User: What surface of D-aminoacyl-tRNA deacylase does this 75-residue minibinder cover?

Target: MIALIQRVSEAAVRVDGEVVGEIDTGLLVLLGVEKDDDEAKAKRLMERVTTYRVFEDDEGKMNLNVKQVNGKVLVVSQFTLPADTKKGTRAGFSRGAHPADAERLYDYFSDLCEQELPTERGRFAADMKVSLINDGPVTFWLQV

Starting binder: EEEEEIEDVLILAFKGLKISEKDNEITIDFKSDEDTLFLFILFIQKLLSKSGRSRRLELEMKNGGGAVKFIVKFD

Folding the sequences together gives this model.
């Protein structure tokens, strides 16, 4: 399971011109559910994302996580993430989960985040416009 | 380690980028399948990080893949 996290000063998701989720200071989380992912991986990834030290403390060092700065997360789903295109072995789509499993685990991951901090969501499998102001920018690929 | 592997994949994935600039906006049209969308987003974010400035970004994400449009707006 993969999270591409982006530190933001604001982010929003629009579907058909309507805002379906928005945050101020926090993390935009682009979530990719892979084949054979499960709830245990969703929990571990949530713990990684919410504890990842990417916010600056009073000394300007990235020692704080999103909870410690009272930030929010905006979780946006993506069906397919390439894991090994460097190897030249992509013979087609292979690493994305079945849509039903992807939706279930996207919802579960988002529910777990919401238990830890204010959490907003996109709309699974919709055509989405995602807007953000990157903060830094600071971007990380987290995988479990 | 995962970041190092991602950088190598980013070099491979960005063949055929089309870049246009209009009215303080840089538009990057990236036609790819869904497999490279996140790598493209990461590549653009890493390029923008070299400027050291926050940027407004817009992503169009479509179910089932297709063309991806990445818009960077300047003040």
């Amino acid at each position: 399971m993969i999270a591409l996290i982006q530190r933001v000063s604001e982010a929003a998701v629009r579907v058909d011109g309507e805002v379906v989720g928005e945050i101020d200071t926090g993390l935009l989380v682009l979530l990719g559910v892979e084949k054979d992912d499960d709830e245990a991986k969703a929990k571990r990834l949530m713990e990684r994302v919410t504890t990842y030290r990417v916010f600056e403390d009073d000394e300007g060092k990235m020692n704080l996580n999103v909870k410690q700065v009272n930030g929010k997360v905006l979780v946006v789903s993506q069906f397919t993430l390439p894991a090994d295109t460097k190897k030249g072995t992509r013979a087609g789509f292979s690493r994305g989960a079945h849509p039903a499993d992807a939706e279930r685990l996207y919802d579960y991951f988002s529910d777990l985040c919401e238990q830890e901090l204010p959490t907003e969501r996109g709309r699974f499998a919709a055509d989405m416009k995602v807007s953000l102001i990157n903060d830094g920018p600071v971007t990380f690929w987290l995988q479990v | 380690e995962e970041e190092e592997e991602i950088e190598d994949v980013l070099i491979l994935a960005f063949k055929g980028l089309k870049i246009s600039e209009k009215d303080n906006e840089i538009t990057i049209d990236f036609k790819s399948d869904e497999d490279t969308l996140f790598l493209f987003i990461l590549f653009i974010q890493k390029l923008l990080s070299k400027s050291g400035r926050s940027r407004r970004l817009e992503l169009e994400m479509k179910n089932g893949g297709g063309a991806v449009k990445f818009i960077v707006k300047f003040d």

Expert: The site is a largely hydrophobic stretch of beta strands and their neighbouring loops. All structures and outcomes here are computed; no binder has been made or tested.

User: What does S54Q+R56L+E60D do?

Expert: Binder Ser54 lies in a loop, Arg56 and Glu60 in strand 3. Their contacts are unknown because the starting design cannot be placed reliably. The mutant ranks worse and also lacks a dependable placement, so no contacts explain why.

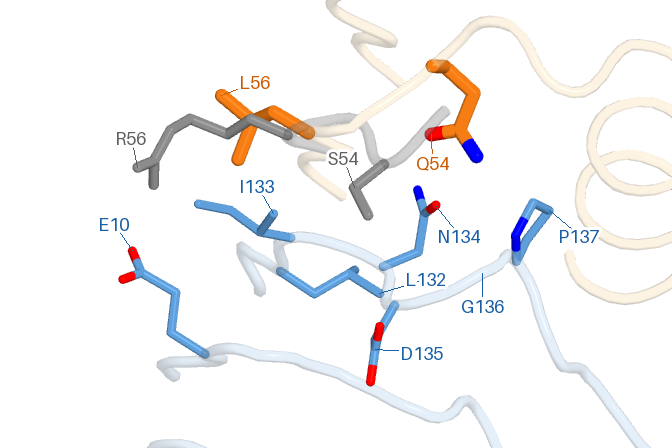
R56L and S54Q appear near target Glu10, Ile133 and Asn134, with old side chains gray, new ones orange and target residues blue. Each close-up shows one of several predicted models, with close polar atoms joined by dashes; the text counts only contacts that most of the models share.

User: And E34S+L59M+N63R?

Expert: These swaps fall in helix 2, strand 3 and a loop, again without known partners. The mutant ranks better and becomes the running best. Met59 forms a backbone hydrogen bond with target Val130, Arg63 meets target Ala125, Ala126 and Asp127, and Ser34 grazes target Thr80. Strand pairing may settle the binder, though no swap is isolated.

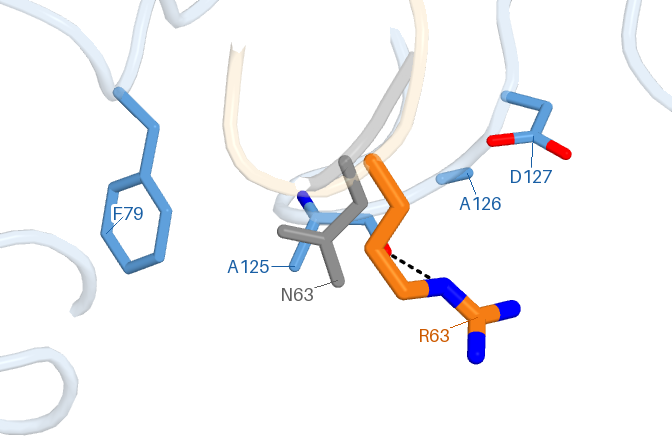
N63R is shown beside target Ala125, Ala126 and Asp127.

User: What about R56H+G64K?

Expert: Arg56 rests against target Ile133, and the loop backbone at Gly64 hydrogen-bonds to target Thr80. The mutant ranks far worse, losing its reliable placement. Either arginine's reach or glycine's flexibility may matter.

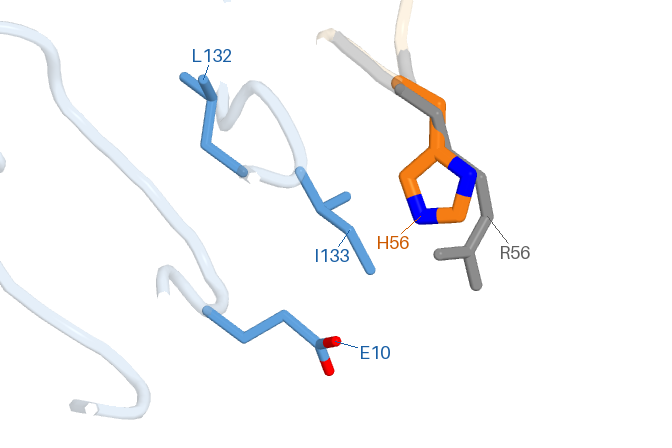
R56H is shown with target Glu10, Leu132 and Ile133.

User: How does F38L+L39V fare?

Expert: In helix 2, Phe38 covers target Ile2, Leu30, Gly32, Gln78 and Trp141, while Leu39 also meets that tryptophan. The ranking is essentially unchanged, so neither swap is kept. The smaller side chains retain these partners except Gly32, apparently enough here.

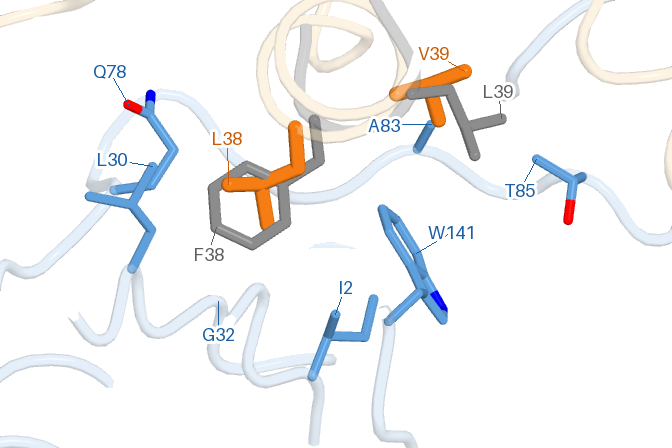
F38L and L39V appear near target Ile2, Leu30 and Trp141.

User: And E5D+E60I?

Expert: Glu5 in helix 1 has no lasting partner; Glu60 lies against target Lys129. The mutant ranks about level and is set aside. Ile60 only brushes target Met128 and Lys129, perhaps offset by a new salt bridge from binder Arg56 to target Glu10.

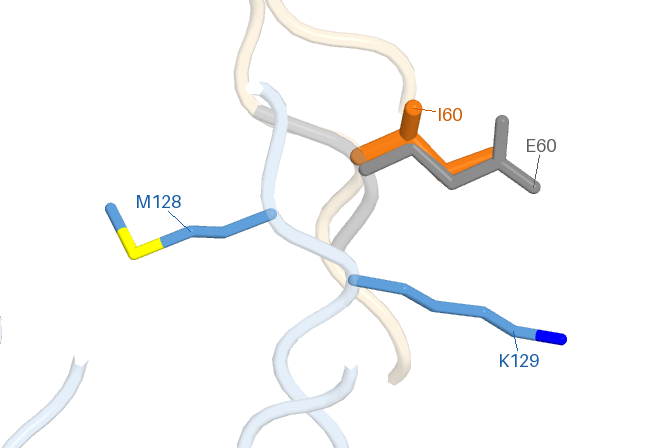
E60I is drawn beside target Met128 and Lys129.

User: What happens with S49N+L57I?

Expert: Ser49 in helix 2 touches target Pro137, and Leu57 in strand 3 pairs backbones with target Leu132 and leans on it. The modelled interface holds steady, and the running best stays. Both replacements preserve those contacts, which probably explains the tie.

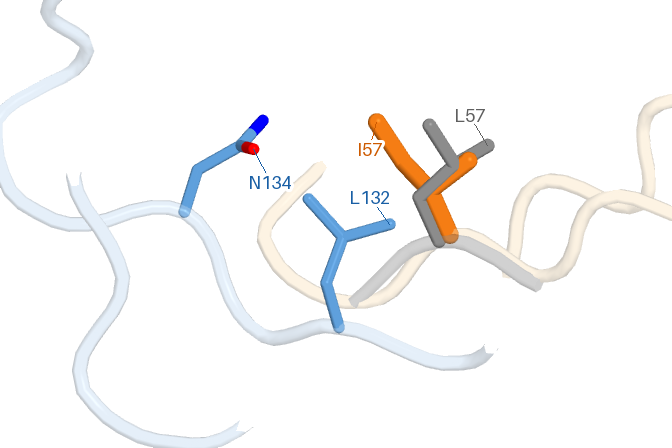
L57I is shown with target Leu132 and Asn134.

User: And E5S+L42N+M59T?

Expert: Glu5 lacks a steady contact, Leu42 in helix 2 meets target Leu4 and Trp141, and Met59 pairs with target Val130. The modelled interface deteriorates sharply, leaving the binder's position uncertain. Putting polar groups against hydrophobic partners at 42 and 59 is a plausible cause.

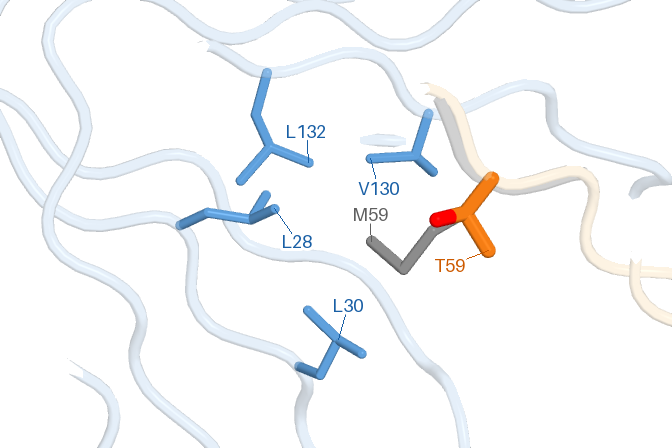
M59T appears among target Leu28, Leu30, Val130 and Leu132.

User: What about L42A+L57I?

Expert: Leu42 contacts target Leu4 and Trp141; Leu57 pairs with target Leu132. This mutant ranks better and is carried forward. Ala42 keeps both partners, and Ile57 adds target Asn134. Binder Ser54 now hydrogen-bonds to that asparagine's backbone, and Arg56 bridges to target Glu10. Since L57I brings no gain alongside S49N, the small alanine may be letting the helix sit more comfortably.

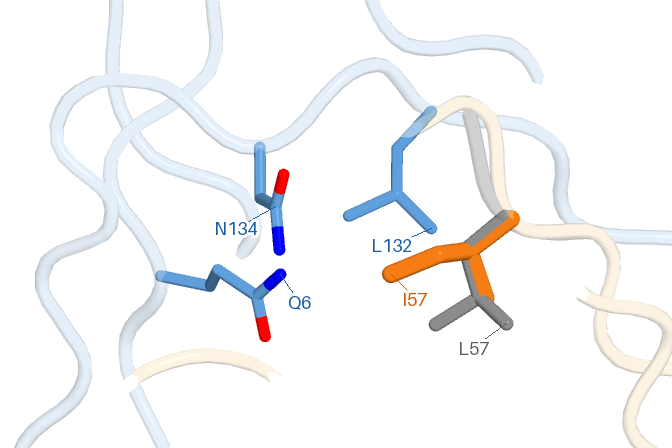
L57I is drawn with target Gln6, Leu132 and Asn134.

User: How does R56D+M61F do?

Expert: Arg56 has its salt bridge and touches target Ile133. Met61, also in strand 3, contacts target Val76 and Gln78 and pairs with target Met128. The mutant ranks far worse, with no trustworthy placement. Aspartate could repel target Glu10, although this pair cannot separate the causes.

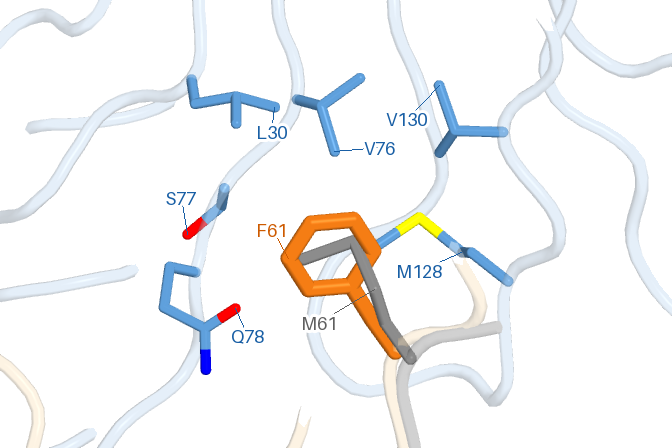
M61F appears near target Val76, Gln78 and Met128.

User: And I57V+G64H?

Expert: Ile57 meets target Leu132 and Asn134, while Gly64 skims target Leu81. The modelled interface deteriorates severely, and placement becomes unreliable. Both mutants replacing Gly64 share this fate, suggesting the loop needs glycine, though each carries another swap.

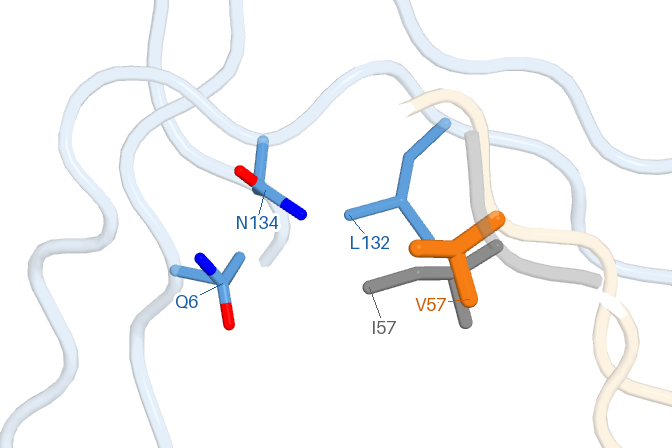
I57V is shown beside target Gln6, Leu132 and Asn134.

User: What does M61F+G66E do?

Expert: Met61 touches target Val76 and Gln78; loop residue Gly66 grazes target Leu81. The ranking hardly moves, and the running best stands. Phe61 keeps the backbone pairing but lies against target Met128 and Val130 instead. Its apparent tolerance points toward R56D in the earlier collapse.

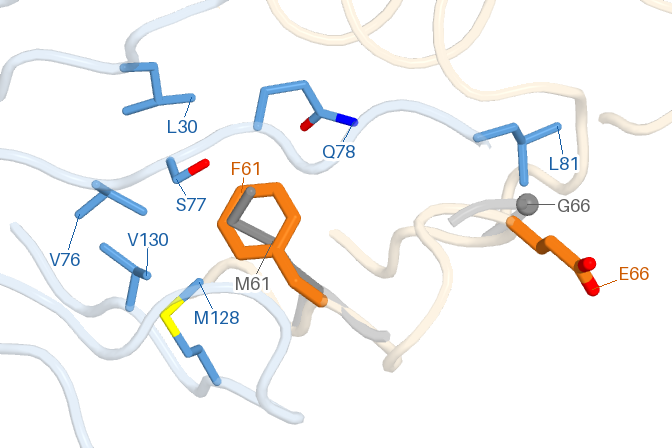
M61F and G66E appear with target Leu81, Met128 and Val130.

User: And Q45L+M61F?

Expert: Gln45 in helix 2 lightly touches target Leu4, Gln6, Leu30 and Thr139; Met61 still meets target Val76 and Gln78. The modelled interface improves, making this the running best. Leu45 keeps those light contacts, Phe61 rests on target Val130, and binder Lys46 reaches target Thr139, while Arg63 loses target Ala125. Leucine may suit this partly hydrophobic patch, but it is never tried alone.

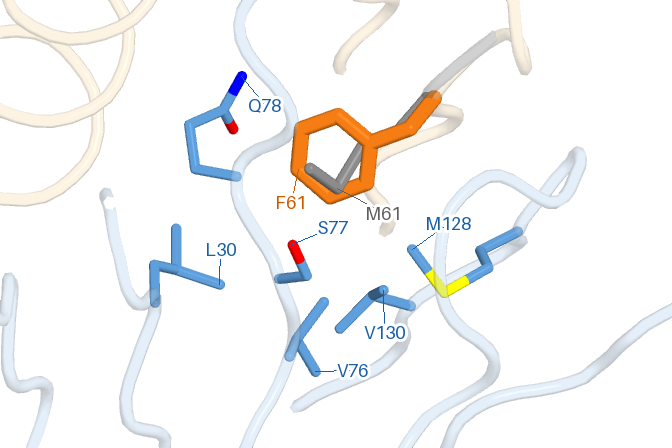
M61F is drawn among target Leu30, Met128 and Val130.

User: What about T36F+A42I+F61Y?

Expert: Thr36 in helix 2 has no steady partner, Ala42 meets target Leu4 and Trp141, and Phe61 touches target Val130. The mutant ranks far worse. Phe36 finds no partner, Ile42 keeps both, and Tyr61 adds a hydrogen bond to target Gln78. The contacts do not explain the drop; crowding at 42 or burying a hydroxyl might.

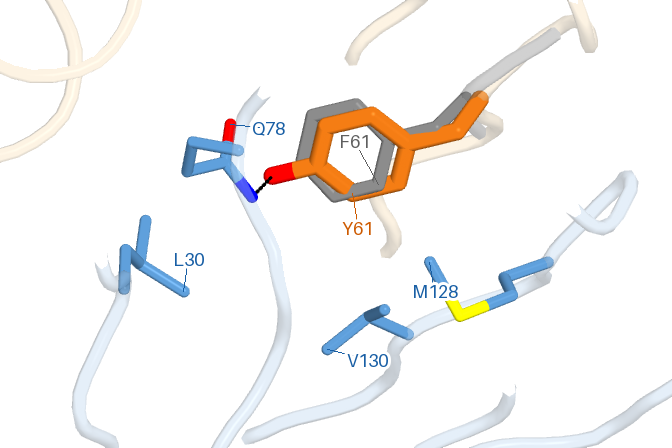
F61Y is shown with target Gln78, Met128 and Val130.

User: How does I41W+I57F fare?

Expert: Ile41 in helix 2 brushes target Leu4, Leu30 and Gln78; Ile57 pairs with target Leu132. The modelled interface deteriorates greatly. Trp41 presses on target Leu4 and Leu30, and Phe57 adds target Asn134, so contact is not lacking. The rings may be too bulky.

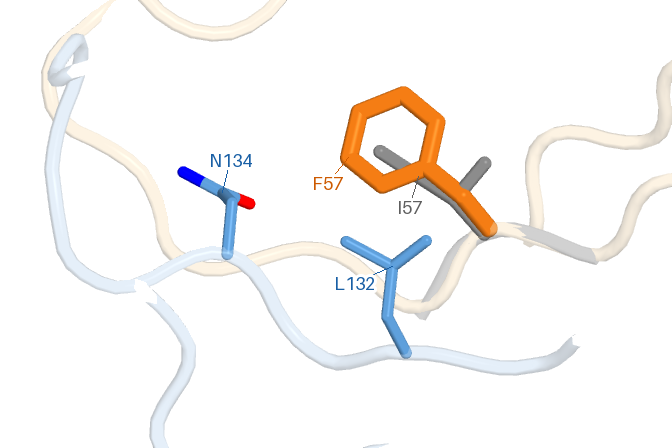
I57F appears beside target Leu132 and Asn134.

User: And M59F+R63V?

Expert: Met59 lies against target Val130, while Arg63 touches target Ala126 and forms a salt bridge with target Asp127. This one ranks worse. Phe59 adds target Leu28, Leu30 and Leu132; Val63 meets target Pro82 but cannot form the bridge. Either extra bulk or lost charge could contribute.

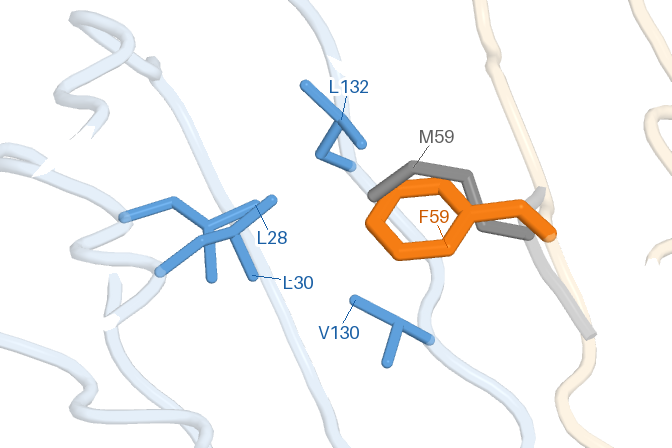
M59F is drawn among target Leu28, Leu30, Val130 and Leu132.

User: What happens with D33R+E58Q+R63L?

Expert: Loop residue Asp33 grazes target Thr85 and Arg90, Glu58 in strand 3 skims target Lys129 through Ser131, and Arg63 bridges to target Asp127. The mutant ranks about the same and is not kept. Arg33 has no steady partner, Gln58 keeps its light contacts, and Leu63 meets target Ala125 while retaining the backbone bond to Asp127. That salt bridge therefore looks dispensable.

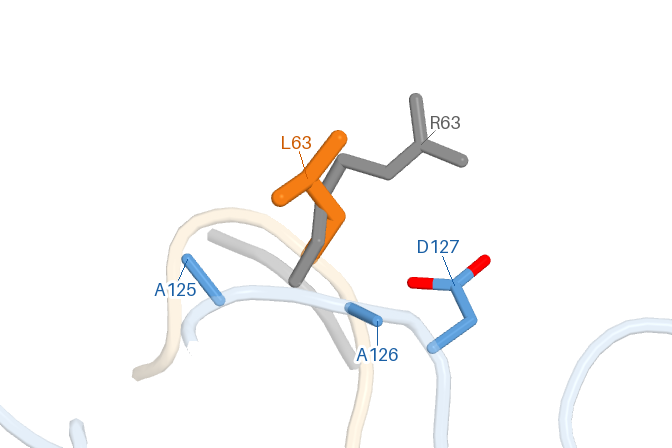
R63L is shown near target Ala125, Ala126 and Asp127.

User: And E1S+D35R+L37T?

Expert: Asp35 in helix 2 touches target Arg95; terminal Glu1 and helical Leu37 have no lasting contacts. The mutant ranks better and takes over as the running best. Arg35 forms a salt bridge with target Glu34 and hydrogen-bonds to the backbone of target Pro82. Binder Phe38 gains target Leu81, and Phe61 gains target Leu30. Ser1 and Thr37 remain unengaged, making Arg35 the likeliest, though unproven, contributor.

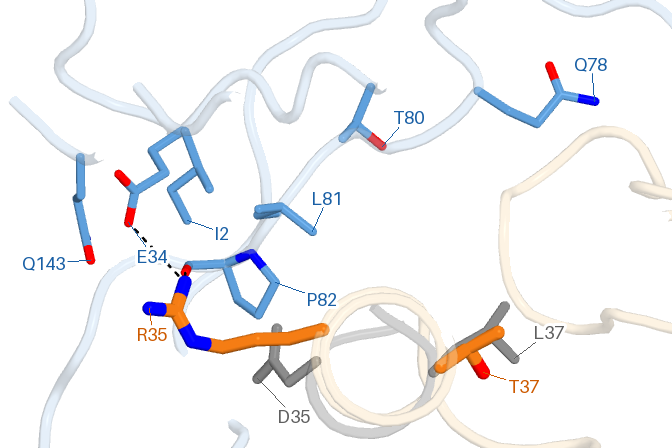
D35R and L37T appear with target Glu34, Leu81 and Pro82.

User: What about F38L+K46R+D75S?

Expert: Phe38 now covers target Ile2, Leu4, Leu30, Gly32, Phe79, Leu81 and Trp141. Lys46 in helix 2 touches target Thr139, and terminal Asp75 has no steady partner. The modelled interface deteriorates. Leu38 gains target Gln78 but loses Gly32, Phe79 and Leu81. Arg46 hydrogen-bonds to target Thr139 as binder Ser49 stops doing so, Ser75 stays free, and binder Arg35 approaches the like-charged target Arg95. Leucine is tolerated at 38 earlier, so any cost probably depends on its surroundings.

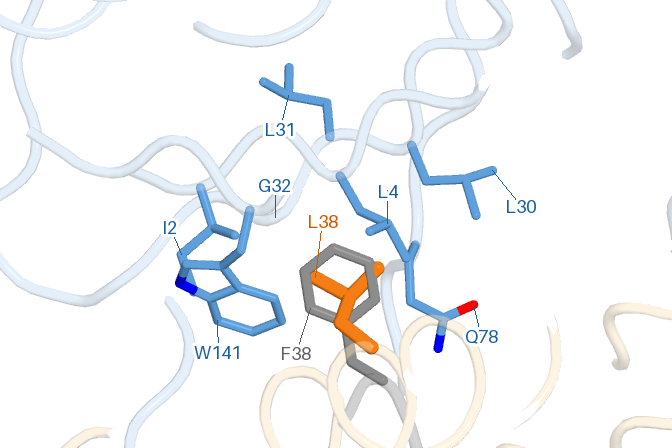
F38L is drawn among target Ile2, Leu4, Leu30 and Trp141.

User: Which design is best overall?

Expert: The one carrying E1S+E34S+D35R+L37T+L42A+Q45L+L57I+L59M+M61F+N63R ranks far better than the start and has a confidently predicted interface.

Final binder: SEEEEIEDVLILAFKGLKISEKDNEITIDFKSDSRTTFLFIAFILKLLSKSGRSRRIEMEFKRGGGAVKFIVKFD

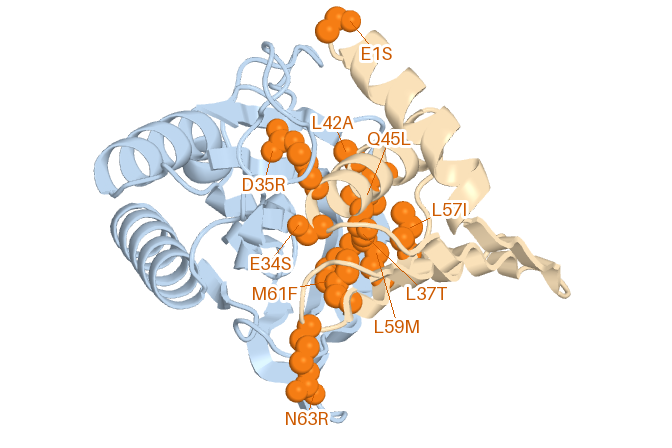
The whole complex shows the target in pale blue and the binder in pale orange, with changed side chains as orange spheres.

User: What does this target want from a binder?

Expert: The predictions favor a strand and a helix working together. Binder Ile57, Met59 and Phe61 pair backbones with target Leu132, Val130 and Met128 while supplying hydrophobic side chains. On the helix, Phe38, Leu39, Ile41 and a small Ala42 cover the patch around target Leu4 and Trp141. Around these, binder arginines at 35 and 56 complement target Glu34 and Glu10, whereas charge at 63 seems optional.

The predictions disfavor mutants that replace binder Arg56 or Gly64, put polar residues at 42 and 59, add aromatic bulk at 41, 57 or 59, or carry isoleucine at 42 with tyrosine at 61. Each warning comes from combined swaps, so individual blame remains uncertain.